# Designing a nanobody against a CHAD domain-containing protein

The target is a CHAD domain-containing protein from unclassified Nitrospirota.

Target sequence: MAENVVRGKSLAAVASDIADGFVYLNPLVIKDFPTDIYKDLHNQMRKLQTAIRTDKFPSHDQTAIRNRNMRLQRLHQAIVVLQNSARVKKIIL

Starting nanobody, numbered sequentially along the chain: QVQLQESGGGLVQAGGSLRLSCAASGSDISKYAVTWYRQAPGKQREWVATMNGLGFIVYASSVEGRFTLSRDNAKNTVYLQMNSLKPEDTAVYYCNLQQGGRDYWGQGTQVTVSS

Co-folded model of the target and the binder:
Amino acid sequence: MAENVVRGKSLAAVASDIADGFVYLNPLVIKDFPTDIYKDLHNQMRKLQTAIRTDKFPSHDQTAIRNRNMRLQRLHQAIVVLQNSARVKKIIL
Amino acid sequence: QVQLQESGGGLVQAGGSLRLSCAASGSDISKYAVTWYRQAPGKQREWVATMNGLGFIVYASSVEGRFTLSRDNAKNTVYLQMNSLKPEDTAVYYCNLQQGGRDYWGQGTQVTVSS
Repeated sequence: MAENVVRGKSLAAVASDIADGFVYLNPLVIKDFPTDIYKDLHNQMRKLQTAIRTDKFPSHDQTAIRNRNMRLQRLHQAIVVLQNSARVKKIIL
Repeated sequence: QVQLQESGGGLVQAGGSLRLSCAASGSDISKYAVTWYRQAPGKQREWVATMNGLGFIVYASSVEGRFTLSRDNAKNTVYLQMNSLKPEDTAVYYCNLQQGGRDYWGQGTQVTVSS
């Protein structure tokens, strides 16, 4: 075999994993991606925040409320990491 | 002088497979981000898949699970294995390398998927 296959995932899947606490952004890895990836990941995380905010509020389910808030917080934290990395590289998000 | 040459495009029936190649000269592709883009008639160019210089791979959602990036460092070539092709995948596919704040592009290779 002349090559090795390395598996990856979509940026939508990355955003979902961030929200669920399975992944966090490593600035050393993300700085090596091109501008289009920065912009698309930023858009995916913001899109997911909007989807969470506009979903039906689980009024009588304290566990669901806490989960909703934690997902929003994890996405916010990842957006800040991405924004800081973008600023260093002079990428406009 | 960095030069990129795409190959492997063609006509294929829906459900079929193609393997695109992006052979580089004048640069070591293992050190830089290499990205496949595609552009269909009347549409904006969109990124499809990228491998960064550290070997991390990400895909556009529309191709996840069907397309696979790989690299052969000895041949200085990046491959895009395209499986389960759909008519919506019909486009000219371009290879891009980012080095030193510059983008280098190949000439593109046509992929046509018939229903």

Every structure and effect here is computational, so each verdict rests on a prediction and not on an assay.

## CDR2 and the surface around target Val29

The first design changed binder Thr50 to Leu, Phe56 to Trp and Gln99 to Arg. Thr50 had rested against target Phe33 and Ile37, Phe56 against Val29, and Gln99 had no lasting contact. The edits were predicted to be strongly favorable for binding, and this became the incumbent. In a shifted pose, Leu50 added target Pro34, Trp56 added Val23 and Leu25, and Arg99 stayed free. The larger side chains probably covered more hydrophobic surface.

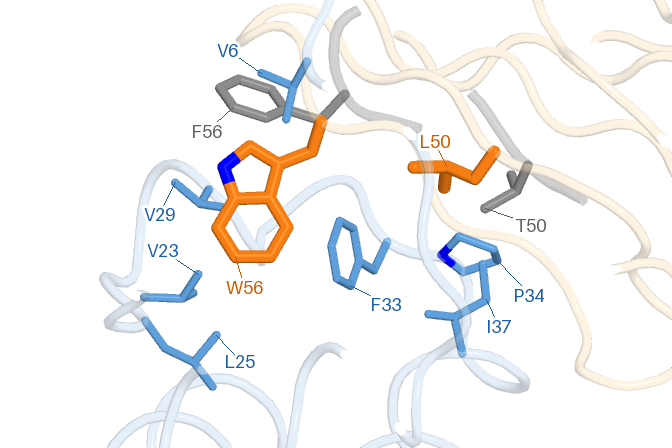
Phe56 to Trp and Thr50 to Leu near target Val23, Leu25, Val29, Phe33 and Ile37, with old side chains gray, new ones orange and target residues blue. Each close-up shows one of several predicted models, with close polar atoms joined by dashes; some don't hold up in repeat predictions, and the text doesn't count them.

Next came Leu54 to Ile, where the leucine touched target Leu28 and Val29, and Trp56 to Phe. With this pair, binding was expected to decrease relative to the incumbent. Ile54 lost target Leu28, while Phe56 traded Leu25 for Val14 and Phe33. Binder Ile57 also lost its backbone hydrogen bond to target Lys9. Either side chain may have fitted less well.

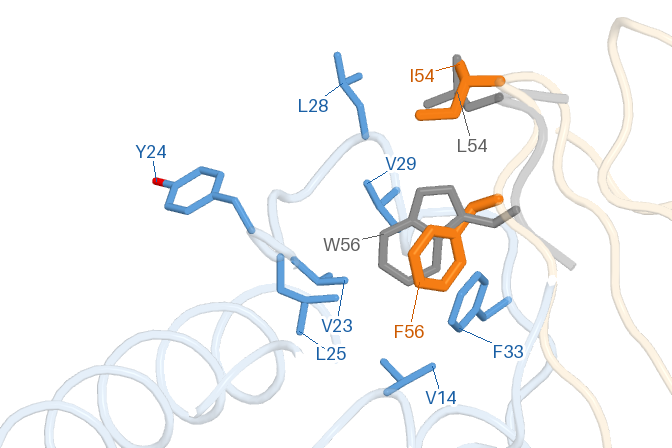
Trp56 to Phe and Leu54 to Ile near target Val14, Leu25, Leu28 and Val29.

Trp56 to Phe was then paired with Asp103 to Ala, at a position with no stable target contact. The binder roughly matched the incumbent in predicted binding and was not kept. Phe56 exchanged target Val23 and Leu25 for Val14 and Phe33, and Ala103 remained unengaged. That hinted that Ile54 had been the earlier cost, unless Ala103 was compensating here.

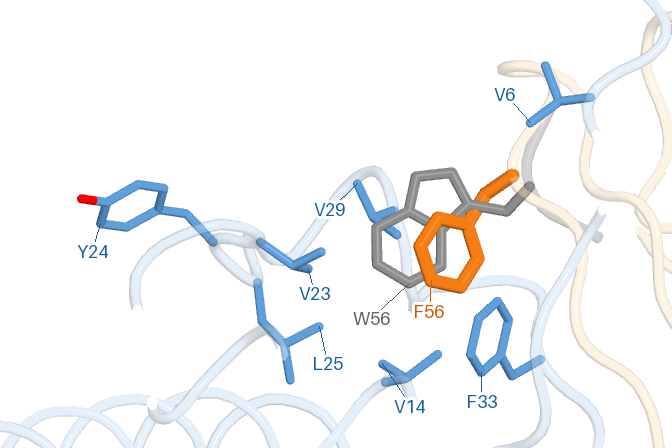
Trp56 to Phe among target Val14, Val23, Leu25, Val29 and Phe33.

Leu50 to Gly and Leu54 to Phe replaced the leucines lying against target Phe33, Pro34 and Ile37 and against Leu28 and Val29, respectively. In the prediction, this seemed to hurt binding badly. Phe54 kept both partners, but Gly50 held none. Removing a side chain from that hydrophobic patch was the likelier cause.

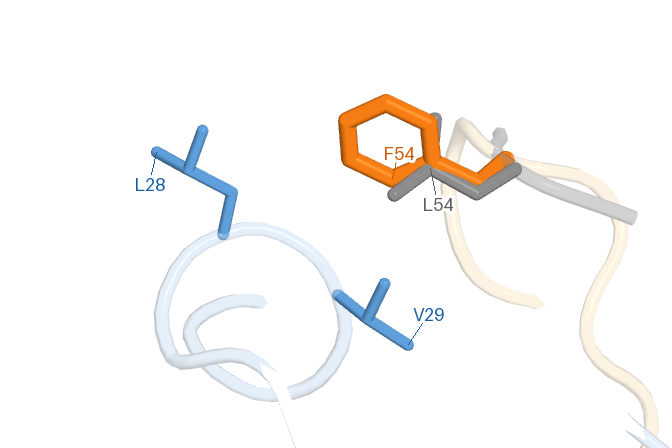
Leu54 to Phe beside target Leu28 and Val29.

## CDR1, CDR3 and target Asp32

Ala33 to Thr altered a binder residue touching target Asp32, and Gln98 to Arg altered one that only grazed Asp32, Phe33, Pro34 and Lys89. Predicted affinity went up, making this the incumbent. Both new residues sat against target Asp32, and binder Tyr37 picked up target Pro34. A positive charge near the aspartate may have helped, though no salt bridge appeared.

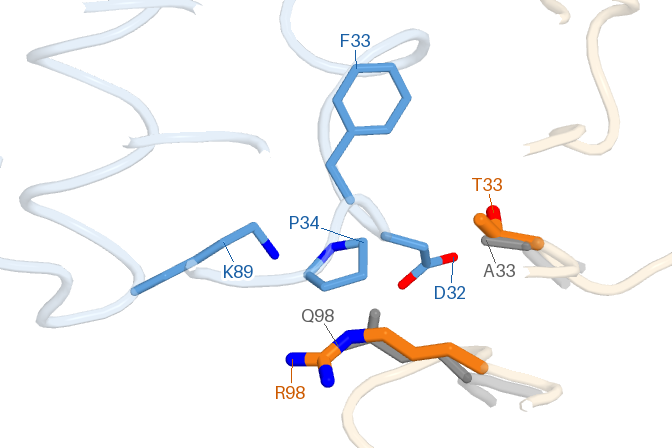
Gln98 to Arg and Ala33 to Thr near target Asp32, Phe33 and Pro34.

## The target's N-terminal loop and its neighbors

The following design combined Thr35 to Tyr, Ile57 to Glu and Val58 to Pro. Thr35 had touched target Pro34 and Val58 target Leu11, while Ile57 hydrogen-bonded backbone to backbone with Val6, Gly8 and Lys9. The set was predicted to be highly unfavorable for binding. No reliable binding arrangement emerged, so contacts could not explain it, although proline may have distorted the paired strand.

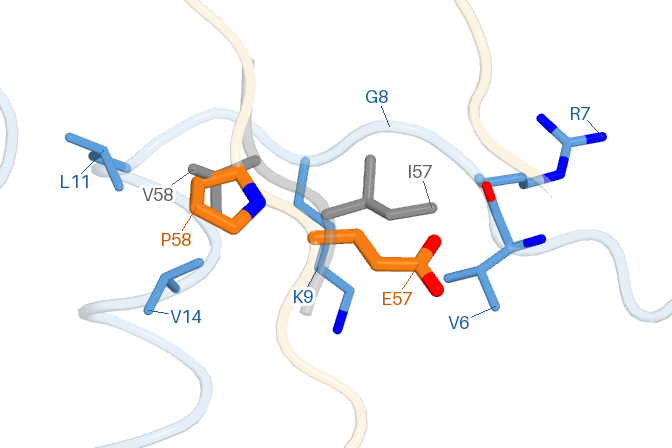
Ile57 to Glu and Val58 to Pro near target Val6, Gly8, Lys9 and Leu11.

Trp56 to Phe returned alongside Arg98 to Ile, at the Asp32 contact. By now Trp56 also touched target Val5 and Val6 and hydrogen-bonded to the Asn4 backbone. For this variant, binding was expected to fall below the incumbent's. Phe56, lacking the indole NH, lost that bond, and binder Ile57 lost its backbone pairing. Ile98 touched target Asp32 and Pro34 but offered no charge. Since Phe56 had once been tolerated, the cost could lie with either edit.

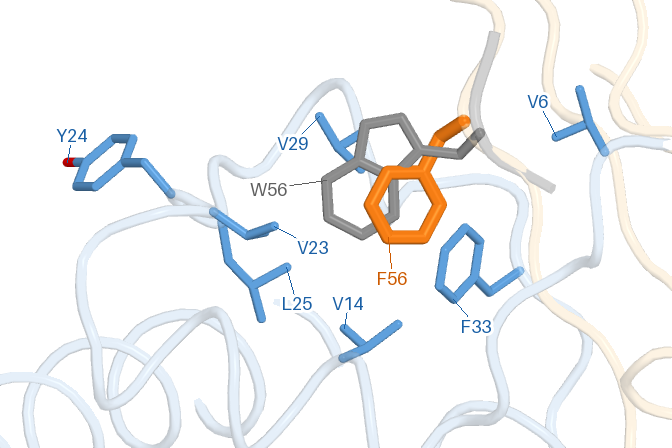
Trp56 to Phe near target Val6, Val14, Leu25, Val29 and Phe33.

Asn52 to Lys, Ile57 to Val and Gly100 to Arg came together. Asn52 had hydrogen-bonded to the backbone of target Val29, Gly100 had used its own backbone to bond with Asp32, and Ile57 had paired with the loop. The modelled binder greatly underperformed the incumbent. Arg100 kept its bond, but Lys52 lost the one to Val29, and Val57 stayed bonded only to target Lys9. Binder Leu54 also lost its partners, suggesting that CDR2 was poorly seated.

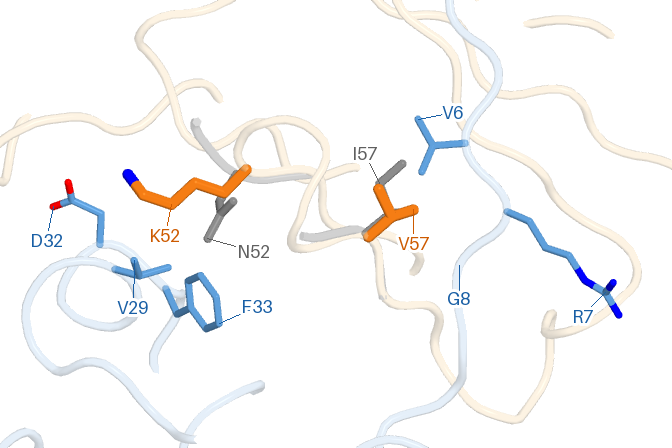
Ile57 to Val and Asn52 to Lys near target Val6, Gly8, Val29 and Phe33.

Ile57 to Pro came with Tyr59 to Leu and Arg99 to Lys. Beside Ile57's pairing, Tyr59 had touched target Gly8 and shared a backbone hydrogen bond with Lys9, while Arg99 only brushed Asp32. The edits seemed very harmful to predicted binding. Leu59 preserved Tyr59's contacts and Lys99 was free, but Pro57 lost the backbone bonds. Proline has no amide hydrogen to donate, making it the natural suspect.

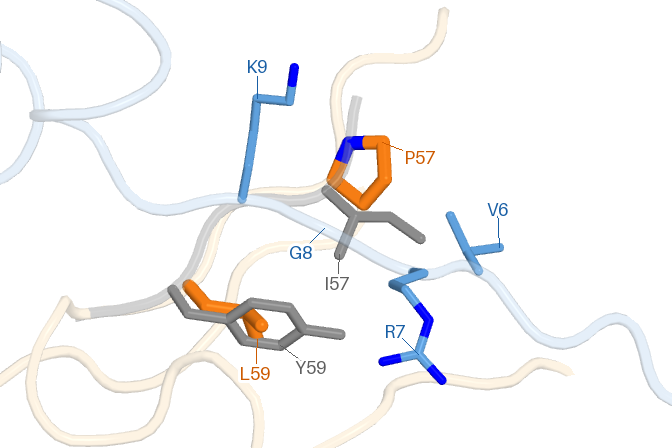
Ile57 to Pro and Tyr59 to Leu along target Val6, Arg7, Gly8 and Lys9.

## Around target Lys31 and Asp32

Gly53 to Asp and Gly100 to Asp replaced one glycine with no persistent contact and another whose backbone bonded to target Asp32. Computed affinity rose, and this design became the incumbent. Asp53 formed a salt bridge with target Lys31. Asp100 kept the backbone bond, and binder Gly101 added its own. These gains plausibly outweighed any repulsion between Asp100 and target Asp32.

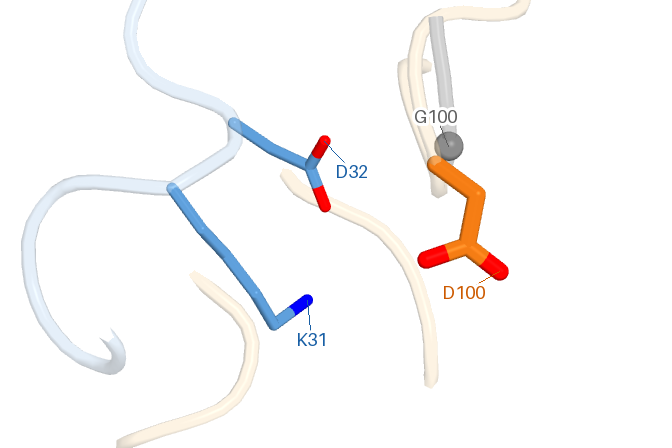
Gly100 to Asp near target Lys31 and Asp32.

## CDR2 from target Leu11 to Phe33

Val58 to Glu, Tyr59 to Lys and Gly101 to Asp changed the residues meeting target Leu11, the Gly8 and Lys9 stretch, and Asp32, respectively. Together they were predicted to be very unfavorable for binding. Glu58 and Lys59 kept their partners, while Asp101 traded its bond to target Asp32 for a salt bridge with Lys89. Placing a charge against hydrophobic Leu11 may have been costly.

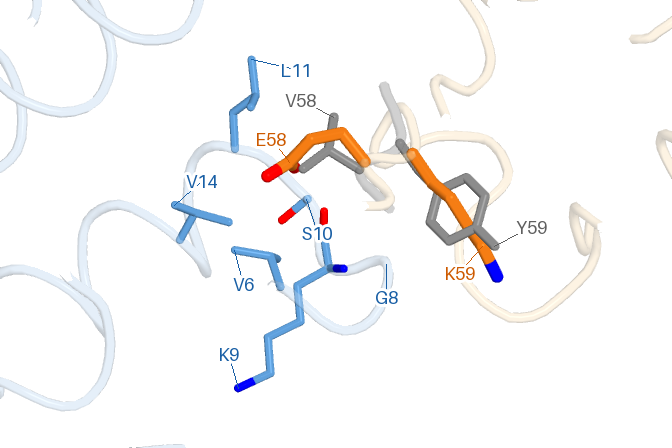
Tyr59 to Lys and Val58 to Glu near target Gly8, Lys9 and Leu11.

Another design made Thr35 to Tyr, Gly55 to Glu and Tyr59 to Phe. Thr35 had been in faint contact with target Pro34 and Gly55 with Val5 and Val6, while Tyr59 lay along Gly8 and Lys9. Binding was expected to drop far below the incumbent's. The complex could not be placed with confidence, leaving no contacts to read. Both designs carrying Tyr35 ended this way, so crowding there was possible but unproven.

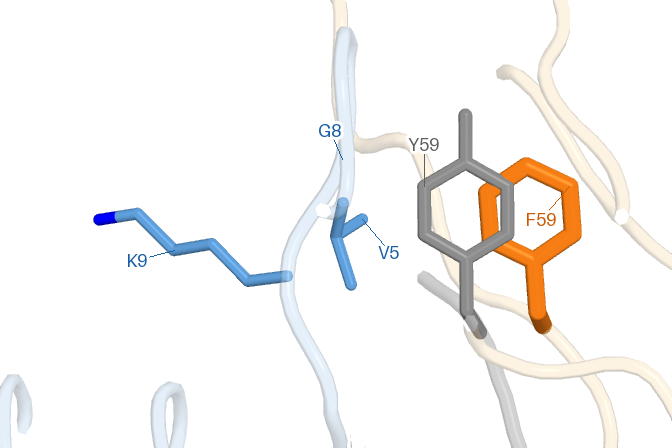
Tyr59 to Phe near target Val5, Gly8 and Lys9.

Leu50 to Tyr and Trp56 to Tyr altered the residues covering the target's Phe33 and Val29 patches, and Arg99 to His altered the marginal Asp32 contact. With these in place, the binder fell far short of the incumbent in the prediction. The pose moved, and Tyr50 kept its partners, but Tyr56 retained only target Val29 and His99 touched nothing steadily. The more polar rings probably suited these greasy surfaces poorly.

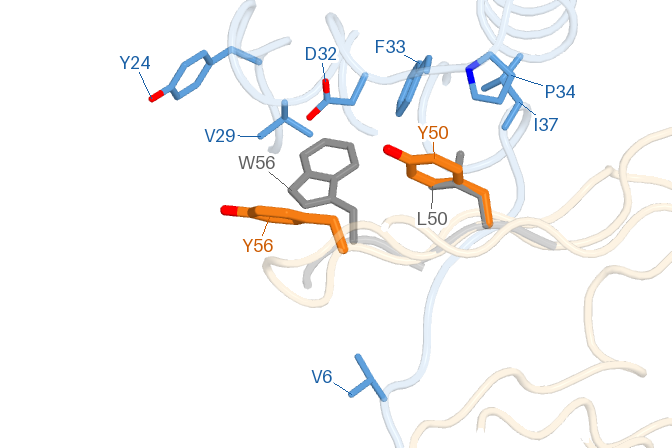
Trp56 to Tyr and Leu50 to Tyr near target Val29, Phe33, Pro34 and Ile37.

Val58 to Thr, against target Leu11, was combined with Arg99 to Tyr, at the edge of Asp32. This pair appeared to damage predicted binding severely. Thr58 kept Leu11 and gained a hydrogen bond to the target Lys9 backbone, while Tyr99 stayed peripheral. Binder Trp56 lost its bond to target Asn4, but the contacts did not readily explain so large a drop.

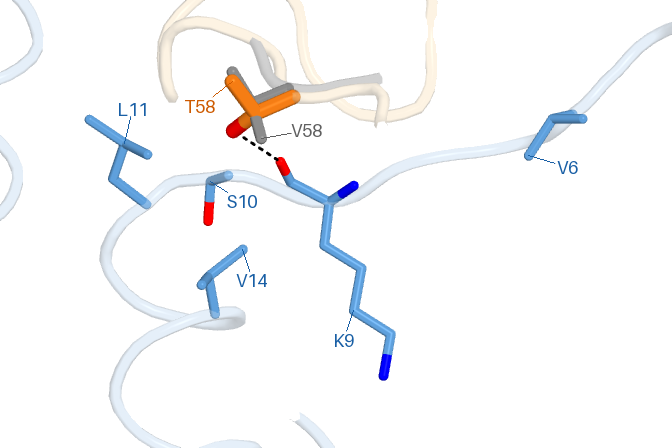
Val58 to Thr near target Lys9, Ser10 and Leu11.

Asn52 to Trp and Leu54 to Ile followed. Asn52 had bonded to the target Val29 backbone and touched Phe33, and Leu54 had covered Leu28 and Val29. Predicted affinity went sharply down. Trp52 touched Val29 and Phe33 without the bond, Ile54 merely skimmed target Arg7, and binder Asp53 lost its salt bridge. As with lysine, a larger residue at position 52 may have displaced the loop.

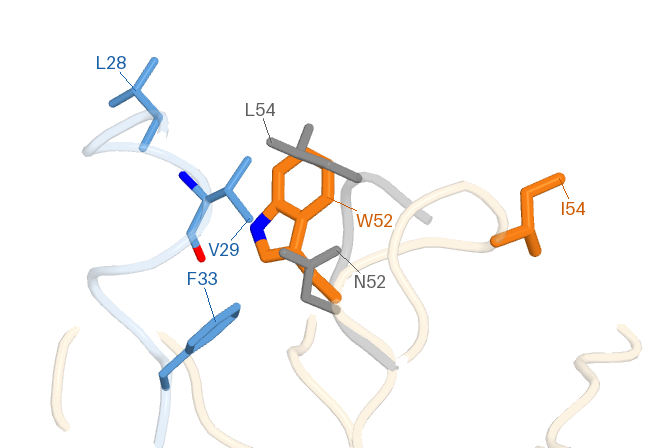
Asn52 to Trp and Leu54 to Ile near target Leu28, Val29 and Phe33.

Tyr59 to Thr, beside target Gly8 and Lys9, was paired with Arg99 to Tyr, near Asp32. The edits were predicted to be about neutral for binding, and the incumbent stayed. Thr59 lost Gly8 but kept the backbone bond to Lys9, and Tyr99 remained marginal. The ring at position 59 thus seemed dispensable, and the tolerance of Tyr99 pointed to Thr58 as the earlier problem.

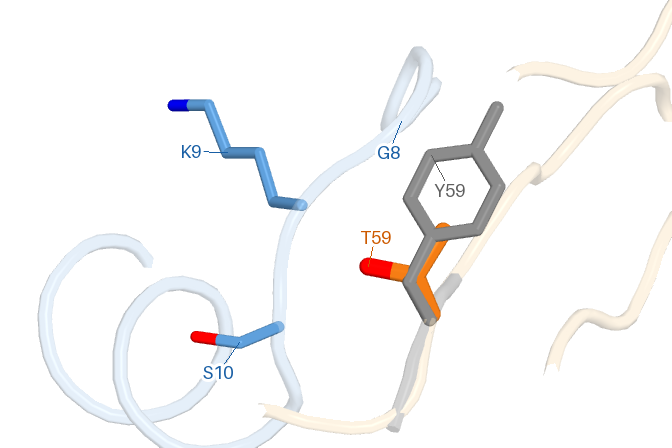
Tyr59 to Thr beside target Gly8, Lys9 and Ser10.

## The whole interface

The best design carried Ala33 to Thr, Thr50 to Leu, Gly53 to Asp, Phe56 to Trp, Gln98 to Arg, Gln99 to Arg and Gly100 to Asp. It was predicted to bind far better than the start, with a confidently modelled interface.

Final sequence: QVQLQESGGGLVQAGGSLRLSCAASGSDISKYTVTWYRQAPGKQREWVALMNDLGWIVYASSVEGRFTLSRDNAKNTVYLQMNSLKPEDTAVYYCNLRRDGRDYWGQGTQVTVSS

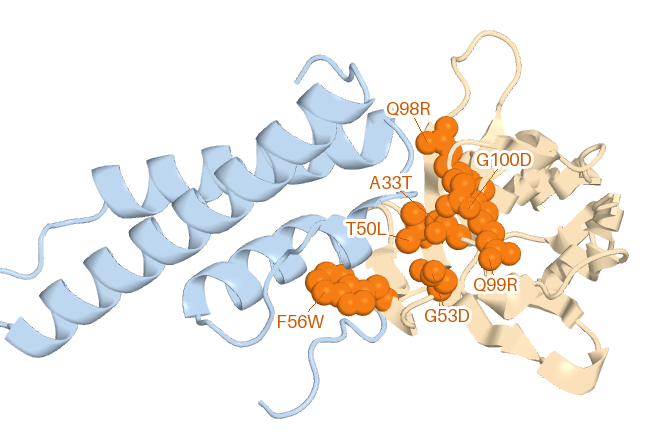
The final complex, with the target pale blue, the binder pale orange and side chains that differ from the start as orange spheres.

The predictions favored hydrophobic coverage: binder Leu50 on target Phe33, Pro34 and Ile37, Leu54 on Leu28 and Val29, Val58 on Leu11, and Trp56 spanning Val5 and Val6 to Val23, Leu25 and Val29. Binder positions 57 and 59 held the target's N-terminal loop through backbone hydrogen bonds, and unchanged Trp47 contacted target Leu11, Asp36, Ile37 and Asp40.

Among polar residues, they favored compact binder Asn52 at the target Val29 backbone, Asp53 opposite Lys31, and Thr33, Arg98 and the CDR3 backbone around Asp32.

They disfavored designs with proline at binder positions 57 or 58, polar side chains at 58, long or bulky ones at 52, glycine or tyrosine at 50, isoleucine at 54, or tyrosine at 35 or 56. Because edits always came in groups, each single-position preference remains an inference.